# Minibinder mutations against D-aminoacyl-tRNA deacylase

The target is D-aminoacyl-tRNA deacylase from Thermoanaerobacter pseudethanolicus.

Target sequence: MRAVVQRVSRGEVSVGGEMVSSIGKGFVVLVGISIDDNENDVMYMADKIVNLRVFEDEEGKMNLSLLDIGGEVLLVSQFTLLGDVRKGRRPNFMMAQKPQEALKYFNLLVKEIEKRGVSVKTGIFQAMMKVLIENDGPVTILIDSKKVF

Starting binder sequence: GMEEVIREVIERMKREARKEARRYGYRPKLEVEVEIPKDPKNRVVIIVNVSLTPLPGSAAATSKNTVSITIIALIDPDGIAVIWMIITIPKN

Co-folded model of the target and the binder:
Amino acid sequence: MRAVVQRVSRGEVSVGGEMVSSIGKGFVVLVGISIDDNENDVMYMADKIVNLRVFEDEEGKMNLSLLDIGGEVLLVSQFTLLGDVRKGRRPNFMMAQKPQEALKYFNLLVKEIEKRGVSVKTGIFQAMMKVLIENDGPVTILIDSKKVF
Amino acid sequence: GMEEVIREVIERMKREARKEARRYGYRPKLEVEVEIPKDPKNRVVIIVNVSLTPLPGSAAATSKNTVSITIIALIDPDGIAVIWMIITIPKN
């Protein structure tokens, strides 16, 4: 499972010109579910997201986690994070999980983040989604549950 | 058929990307990538790569940080498409 974690002052999902989800300060997390993911990958990702220390304390040091600041998560499924460009110039997406199975693990990730005390908002999986990311920093962190990086 | 569905999805993706680019003061250049699987039970993947050039006289023309737009679609074998557009903006 791969994630791109972006620290935001604001994140929004719109469908058909209407805003359906929004967060303030926290993370917009793009997540790609791979064909070989299981519950352990979900647990790893949930732990990393909620405990990542990238928010400045009163002394300006990145010592605070999402939990410490009471921040929110906007979680967005993004299969293209599993794009493989090692052969040729065109990405291939054979490692990306099928939509219905990916949704299963996506929903489990939502639940596991919520269990850890963090509010999670999502979009609508089978709609055209417009995702607005207002970067705060910027601070962008890549997480791979398979620890390839 | 599927070729007509792919063409229609691409044109919708291009229209939406151009609309958002203009909203933020950019002229877009669009490049389309399509992955058509050999097995027709698998999904078609469409990516529209969006290169943004600030329009003269726009706020974008003087900004150090840029807007980015990414748009991606999947088309199931039954012709149903799911489209994502991701817009990243600098903090105010």
């Amino acid at each position: 499972m791969r994630a791109v974690v972006q620290r935001v002052s604001r994140g929004e999902v719109s469908v058909g010109g209407e805003m359906v989800s929004s967060i303030g300060k926290g993370f917009v997390v793009l997540v790609g579910i791979s064909i070989d993911d299981n519950e352990n990958d979900v647990m790893y990702m949930a732990d990393k997201i909620v405990n990542l220390r990238v928010f400045e304390d009163e002394e300006g040091k990145m010592n605070l986690s999402l939990l410490d600041i009471g921040g929110e998560v906007l979680l967005v499924s993004q299969f293209t994070l599993l794009g493989d460009v090692r052969k040729g110039r065109r990405p291939n997406f054979m490692m990306a999980q099928k939509p219905q199975e990916a949704l299963k693990y996506f929903n489990l990730l939502v639940k596991e983040i919520e269990k850890r005390g963090v509010s999670v908002k999502t979009g609508i999986f089978q709609a055209m989604m417009k995702v607005l990311i207002e970067n705060d920093g910027p601070v962008t962190i890549l997480i791979d549950s398979k620890k390839v990086f | 058929g599927m070729e007509e569905v792919i063409r229609e999805v691409i044109e919708r993706m291009k229209r939406e990307a151009r609309k958002e680019a203009r909203r933020y003061g950019y002229r877009p250049k669009l490049e389309v990538e399509v992955e058509i699987p050999k097995d027709p039970k698998n999904r078609v993947v469409i990516i529209v790569n969006v290169s943004l050039t600030p329009l003269p006289g726009s706020a974008a023309a003087t900004s150090k940080n840029t807007v980015s737009i990414t748009i991606i679609a999947l088309i199931d074998p039954d012709g149903i498409a799911v489209i994502w557009m991701i817009i990243t903006i600098p903090k105010n």

Every structure and outcome here is a computed prediction, unconfirmed by experiment.

## Design 1: I72L/I89L

Binder I72, in strand 3, touches target T80, while binder I89, in strand 4, contacts target L132 and E134 and pairs its backbone with I133 and N135. What happens to binding with I72L/I89L?

Predicted binding decreases, and the starting design remains the running best. The variant has no reliable pose, and neither mutation can be blamed separately.

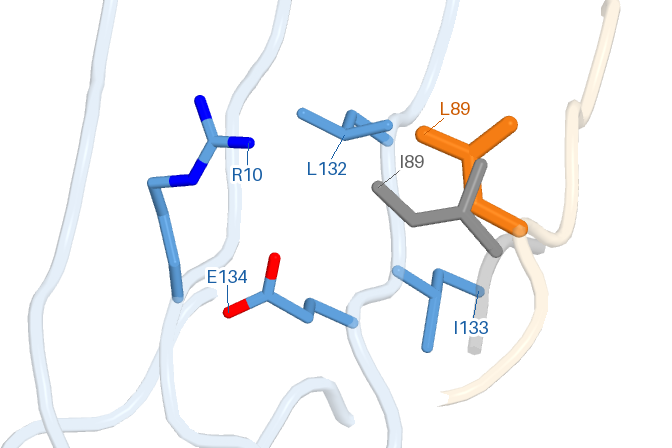
I89L beside target L132, I133 and E134, with the old side chain gray, the new one orange and target residues blue. Dashes in these pictures mark polar contacts in a single prediction; the text follows the consensus of the predictions, so the two can differ.

## Design 2: E20R

Binder E20, in helix 1, forms a salt bridge with target K130. Would E20R be a step backward?

Yes, predicted binding worsens greatly, and the binder cannot be placed with confidence. Arginine probably turns attraction to the target lysine into repulsion.

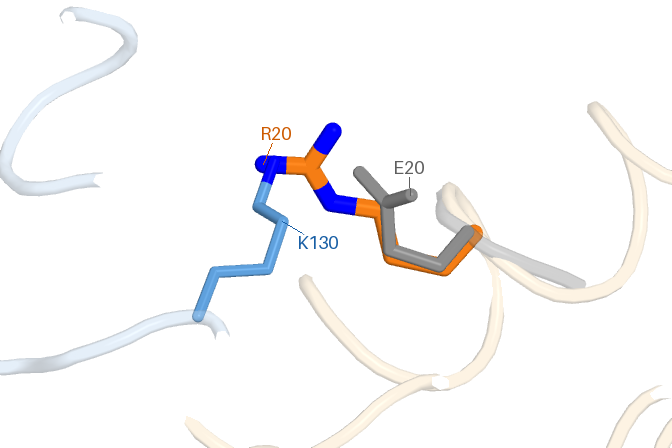
E20R near target K130, with the variant laid onto the earlier pose.

## Design 3: I87R

Binder I87, in strand 4, rests against target K130 and L132 and shares backbone hydrogen bonds with V131 and I133. Does I87R improve complementarity?

No, computed binding is far worse. No dependable pose emerges, plausibly because a long, positive side chain suits neither the target's nonpolar leucine nor its lysine.

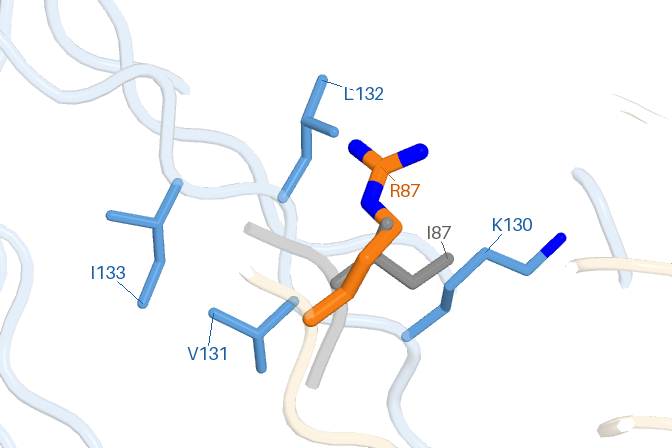
I87R overlaid on the earlier pose, beside target K130 through I133.

## Design 4: K41F/W84L

Binder loop residue K41 has no lasting target contact. Binder W84, in strand 4, touches target F79 and M129 and hydrogen-bonds to the S77 backbone. Does K41F/W84L outperform the running best?

It does in the prediction, and both mutations carry forward. Binder F41 meets target Q97 and K98, binder L84 settles against target V76, Q78 and M129, and the binder loop also gains contact with target F93 and M94. Better loop anchoring, a better-fitting leucine or both could explain the gain.

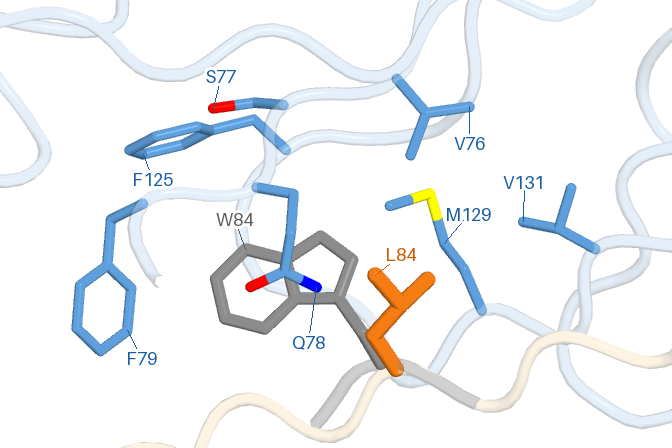
W84L among target V76, S77, Q78, F79 and M129.

## Design 5: K91Q

Binder K91, just past strand 4, touches target S9 and forms a salt bridge with target D136. Could K91Q give a tighter hold?

No, the modelled hold is much looser, with no trustworthy pose. Glutamine is polar but neutral, so it likely forfeits attraction to this acidic stretch of the target.

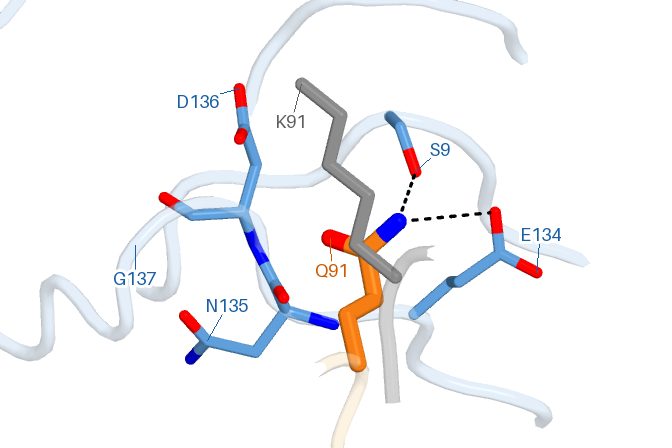
K91Q near target S9, E134 and D136.

## Design 6: I83L

Binder I83, in strand 4, lies against target M128 and pairs its backbone with target M129. How does binding respond to I83L?

Binding is predicted to decrease, so the mutation is dropped. Binder L83 keeps the same partners, and binder I80 gains contact with target Q126, so the contacts do not explain the loss.

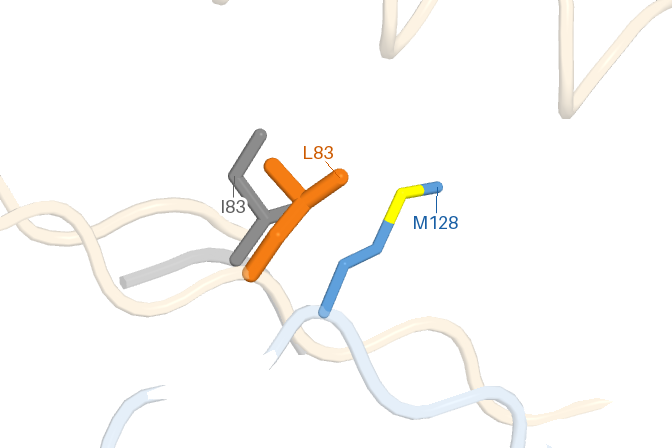
I83L beside target M128.

## Design 7: E20L/I83V

Binder E20 pairs with the charge of target K130, and binder I83 leans on target M128. Would E20L/I83V set the binder back?

Yes, expected binding falls sharply, and the pose becomes uncertain. Losing the salt bridge would fit the E20R result, although the smaller valine may contribute too.

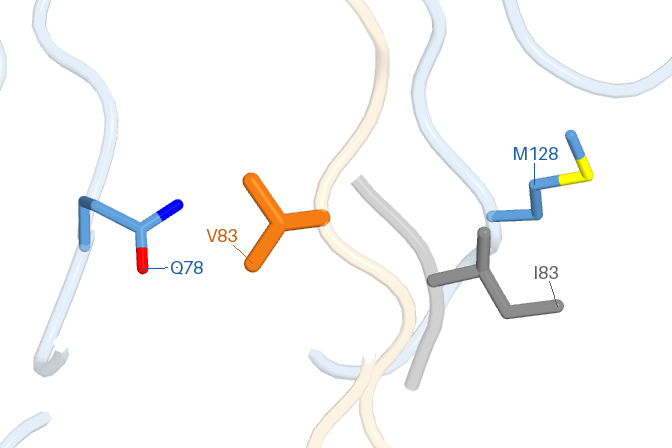
I83V superimposed on the earlier pose, near target Q78 and M128.

## Design 8: V82T

Binder V82, in strand 4, touches target loop residue Q126. Does V82T make a better match?

Yes, predicted binding improves, giving a new running best. Binder T82 keeps that contact, and binder I72 regains one with target T80. Threonine resembles valine in shape but carries a hydroxyl, which may better suit a polar neighbour.

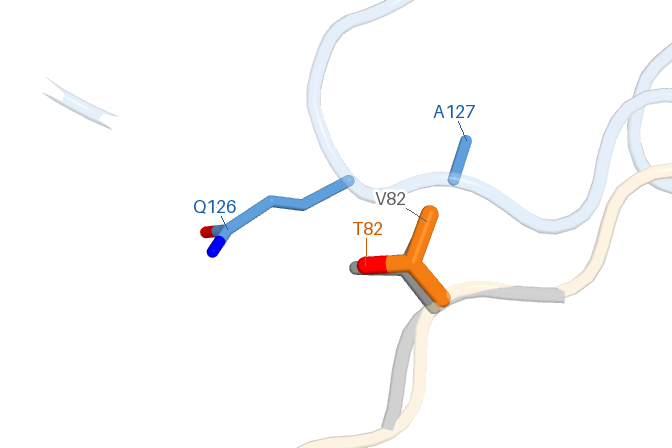
V82T beside target Q126 and A127.

## Design 9: I80R/P90T

At opposite ends of strand 4, binder I80 grazes target Q126 and binder P90 grazes target E134. Is it correct to say that I80R/P90T outperforms the running best?

Yes, it is predicted to bind better, and both mutations are kept. Binder R80 still only brushes target Q126, while binder T90 hydrogen-bonds to target N135 and touches P138. Binder K91 loses its salt bridge with target D136. The threonine's contacts may compensate, but neither mutation is tested alone.

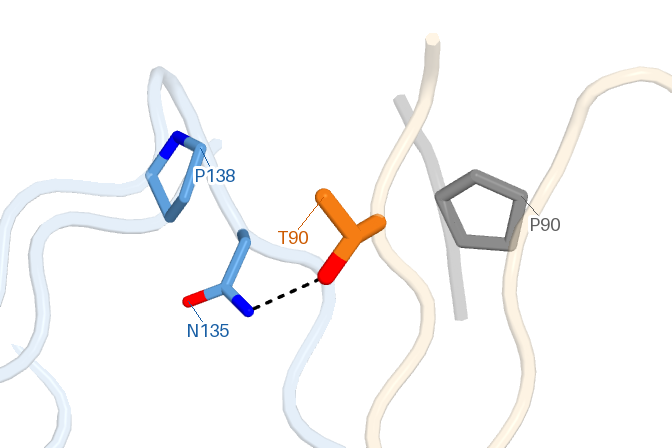
P90T beside target N135 and P138.

## Design 10: I87L/I89Y

Binder I87 and I89 both rest on target L132 along the paired strands. Could I87L/I89Y tighten the hold?

No, the predicted hold is far looser. Backbone pairing survives and binder L87 still meets target L132, but binder Y89 contacts target E134 instead. Lost nonpolar packing may be responsible, though either mutation could contribute.

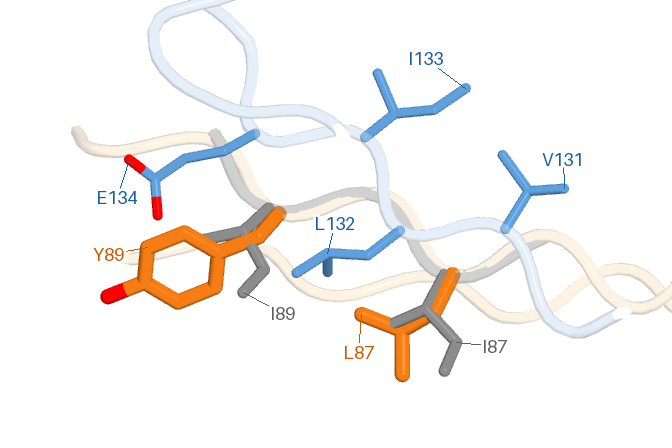
I87L/I89Y along target V131 through E134.

## Design 11: I89T

Binder I89 touches target L132 and makes backbone hydrogen bonds with target I133 and N135. What does I89T do to binding?

Computed binding drops steeply. The pose shifts, binder T89 touches target I133 without the backbone pairing, and binder helix 1 loses contacts with target M128 and K130. Threonine shares isoleucine's beta-branching, which suggests that nonpolar bulk matters here.

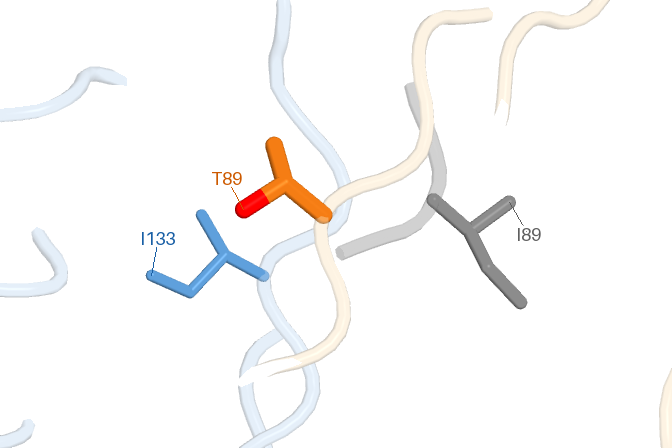
I89T near target I133, with the old binder laid onto the new pose.

## Design 12: I87V/T90I

Binder I87 contacts target L132, while binder T90 hydrogen-bonds to target N135 and touches P138. Would I87V/T90I be a step backward?

No, the prediction is more like standing still, and the running best stays. Binder V87 keeps its backbone pairing and touches target K130 and L132. Binder I90 retains only target P138. Both mutations seem tolerated, although opposing effects could cancel.

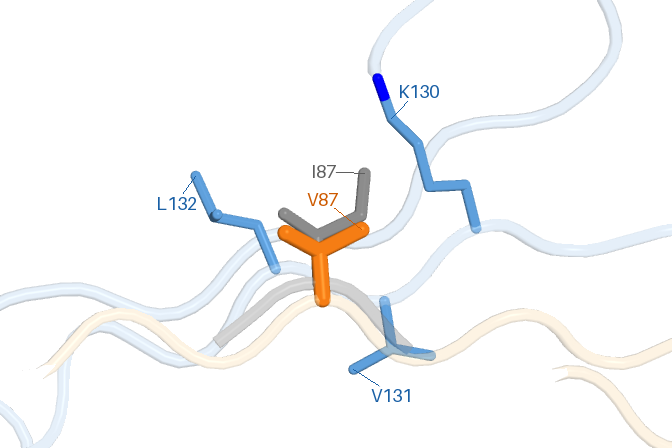
I87V beside target K130, V131 and L132.

## Design 13: T88S/T90N

In strand 4, binder T88 sits against target I133, and binder T90 engages target N135 and P138. Does T88S/T90N improve complementarity?

No, modelled binding is about the same, and neither mutation is kept. Both new residues hydrogen-bond to target N135, perhaps offsetting their lost packing against target I133 and P138.

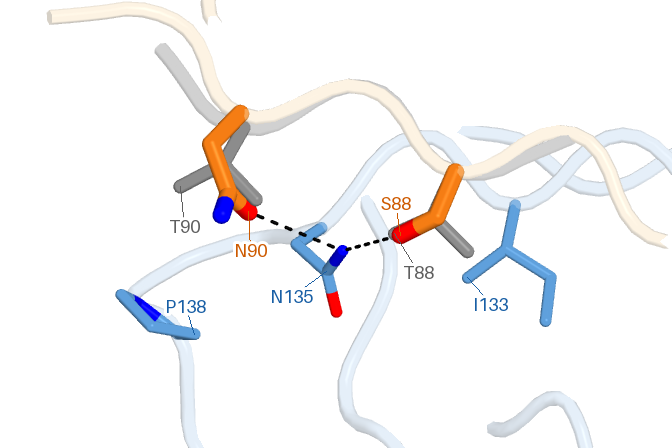
T88S/T90N near target I133, N135 and P138.

## Design 14: I89H

Binder I89 lies against target L132, its backbone paired with the target strand. Does I89H outperform the running best?

No, it is predicted to underperform by a wide margin. In a shifted pose, binder H89 hydrogen-bonds to target Q6 and touches I133, but loses its backbone pairing, and binder helix 1 again sheds contacts. Like threonine, the polar ring probably cannot replace isoleucine against target L132.

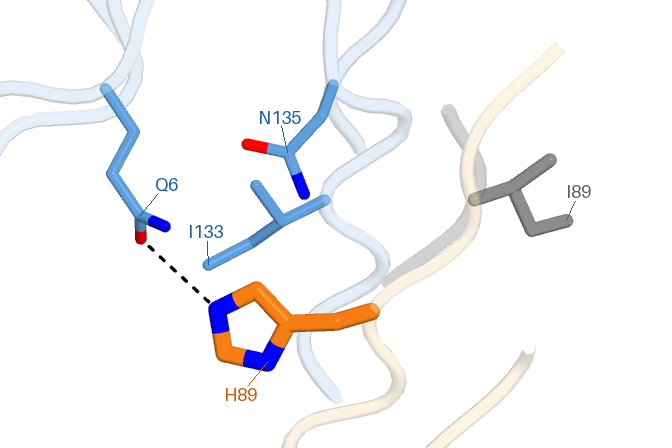
I89H near target Q6, I133 and N135, with the old binder overlaid on the new pose.

## Design 15: P37Q

Binder loop residue P37 makes no consistent target contact. Could P37Q give a tighter hold?

No, the expected hold stays similar, and the running best is unchanged. Binder Q37 touches target F93 and hydrogen-bonds to its backbone, and binder E35 gains a salt bridge with target R90. Losses elsewhere, including binder R43 against target F79 and P99, may cancel these gains.

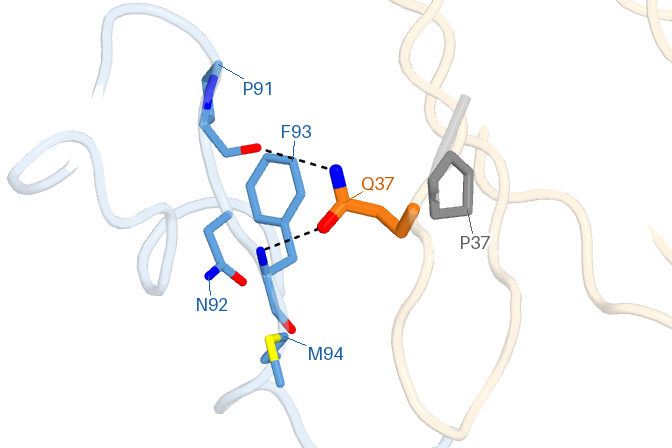
P37Q beside target P91 through M94.

## Design 16: I72S

Binder I72, in strand 3, now only skims target Q78 and T80. What happens to binding with I72S?

Predicted binding increases, and the mutation is kept. Binder S72 lightly touches target Q78, F79 and T80. Binder R43 gains a hydrogen bond to the target A96 backbone but leaves target F79, and binder L84 gains contact with target Q78. A smaller side chain may let its neighbours settle more favorably.

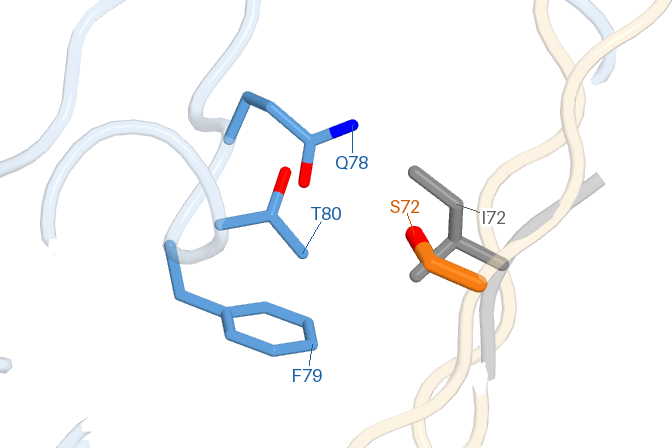
I72S near target Q78, F79 and T80.

## What this target wants from a binder

The overall best is design 16, carrying K41F/I72S/I80R/V82T/W84L/P90T. It is predicted to bind far better than the start, with a confidently modelled interface.

Final binder sequence: GMEEVIREVIERMKREARKEARRYGYRPKLEVEVEIPKDPFNRVVIIVNVSLTPLPGSAAATSKNTVSITISALIDPDGRATILMIITITKN

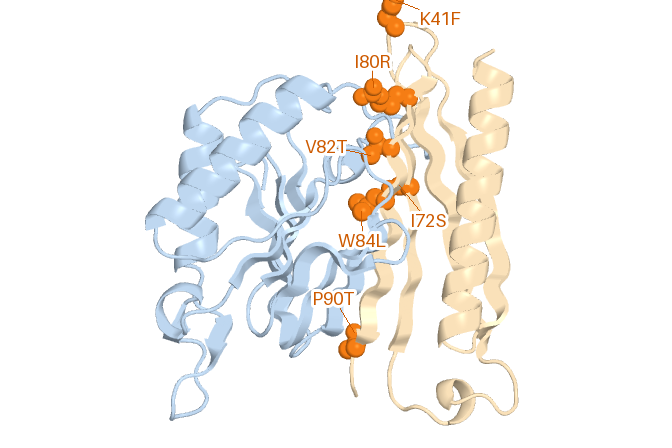
The final complex, with the target pale blue, the binder pale orange and side chains that differ from the start as orange spheres.

The predictions favor backbone pairing between binder residues 83, 85, 87 and 89 and the target strand from M129 to N135. They favor isoleucine at binder 83, against target M128, and at 87 and 89, against target L132, though valine may serve at 87. On the strand's other face, binder L84 and I86 supply nonpolar packing, while nearby binder V45 and L74 cover target F79.

Around this core, the favored binder has an acidic E20 facing target K130 and a positive K91, which ends up paired with target E134. Small polar side chains suit binder 72 and 82, and position 90 appears permissive. The predictions argue against reversing the charge at binder 20, neutralizing 91, or placing leucine at 83, arginine at 87 or polar residues at 89.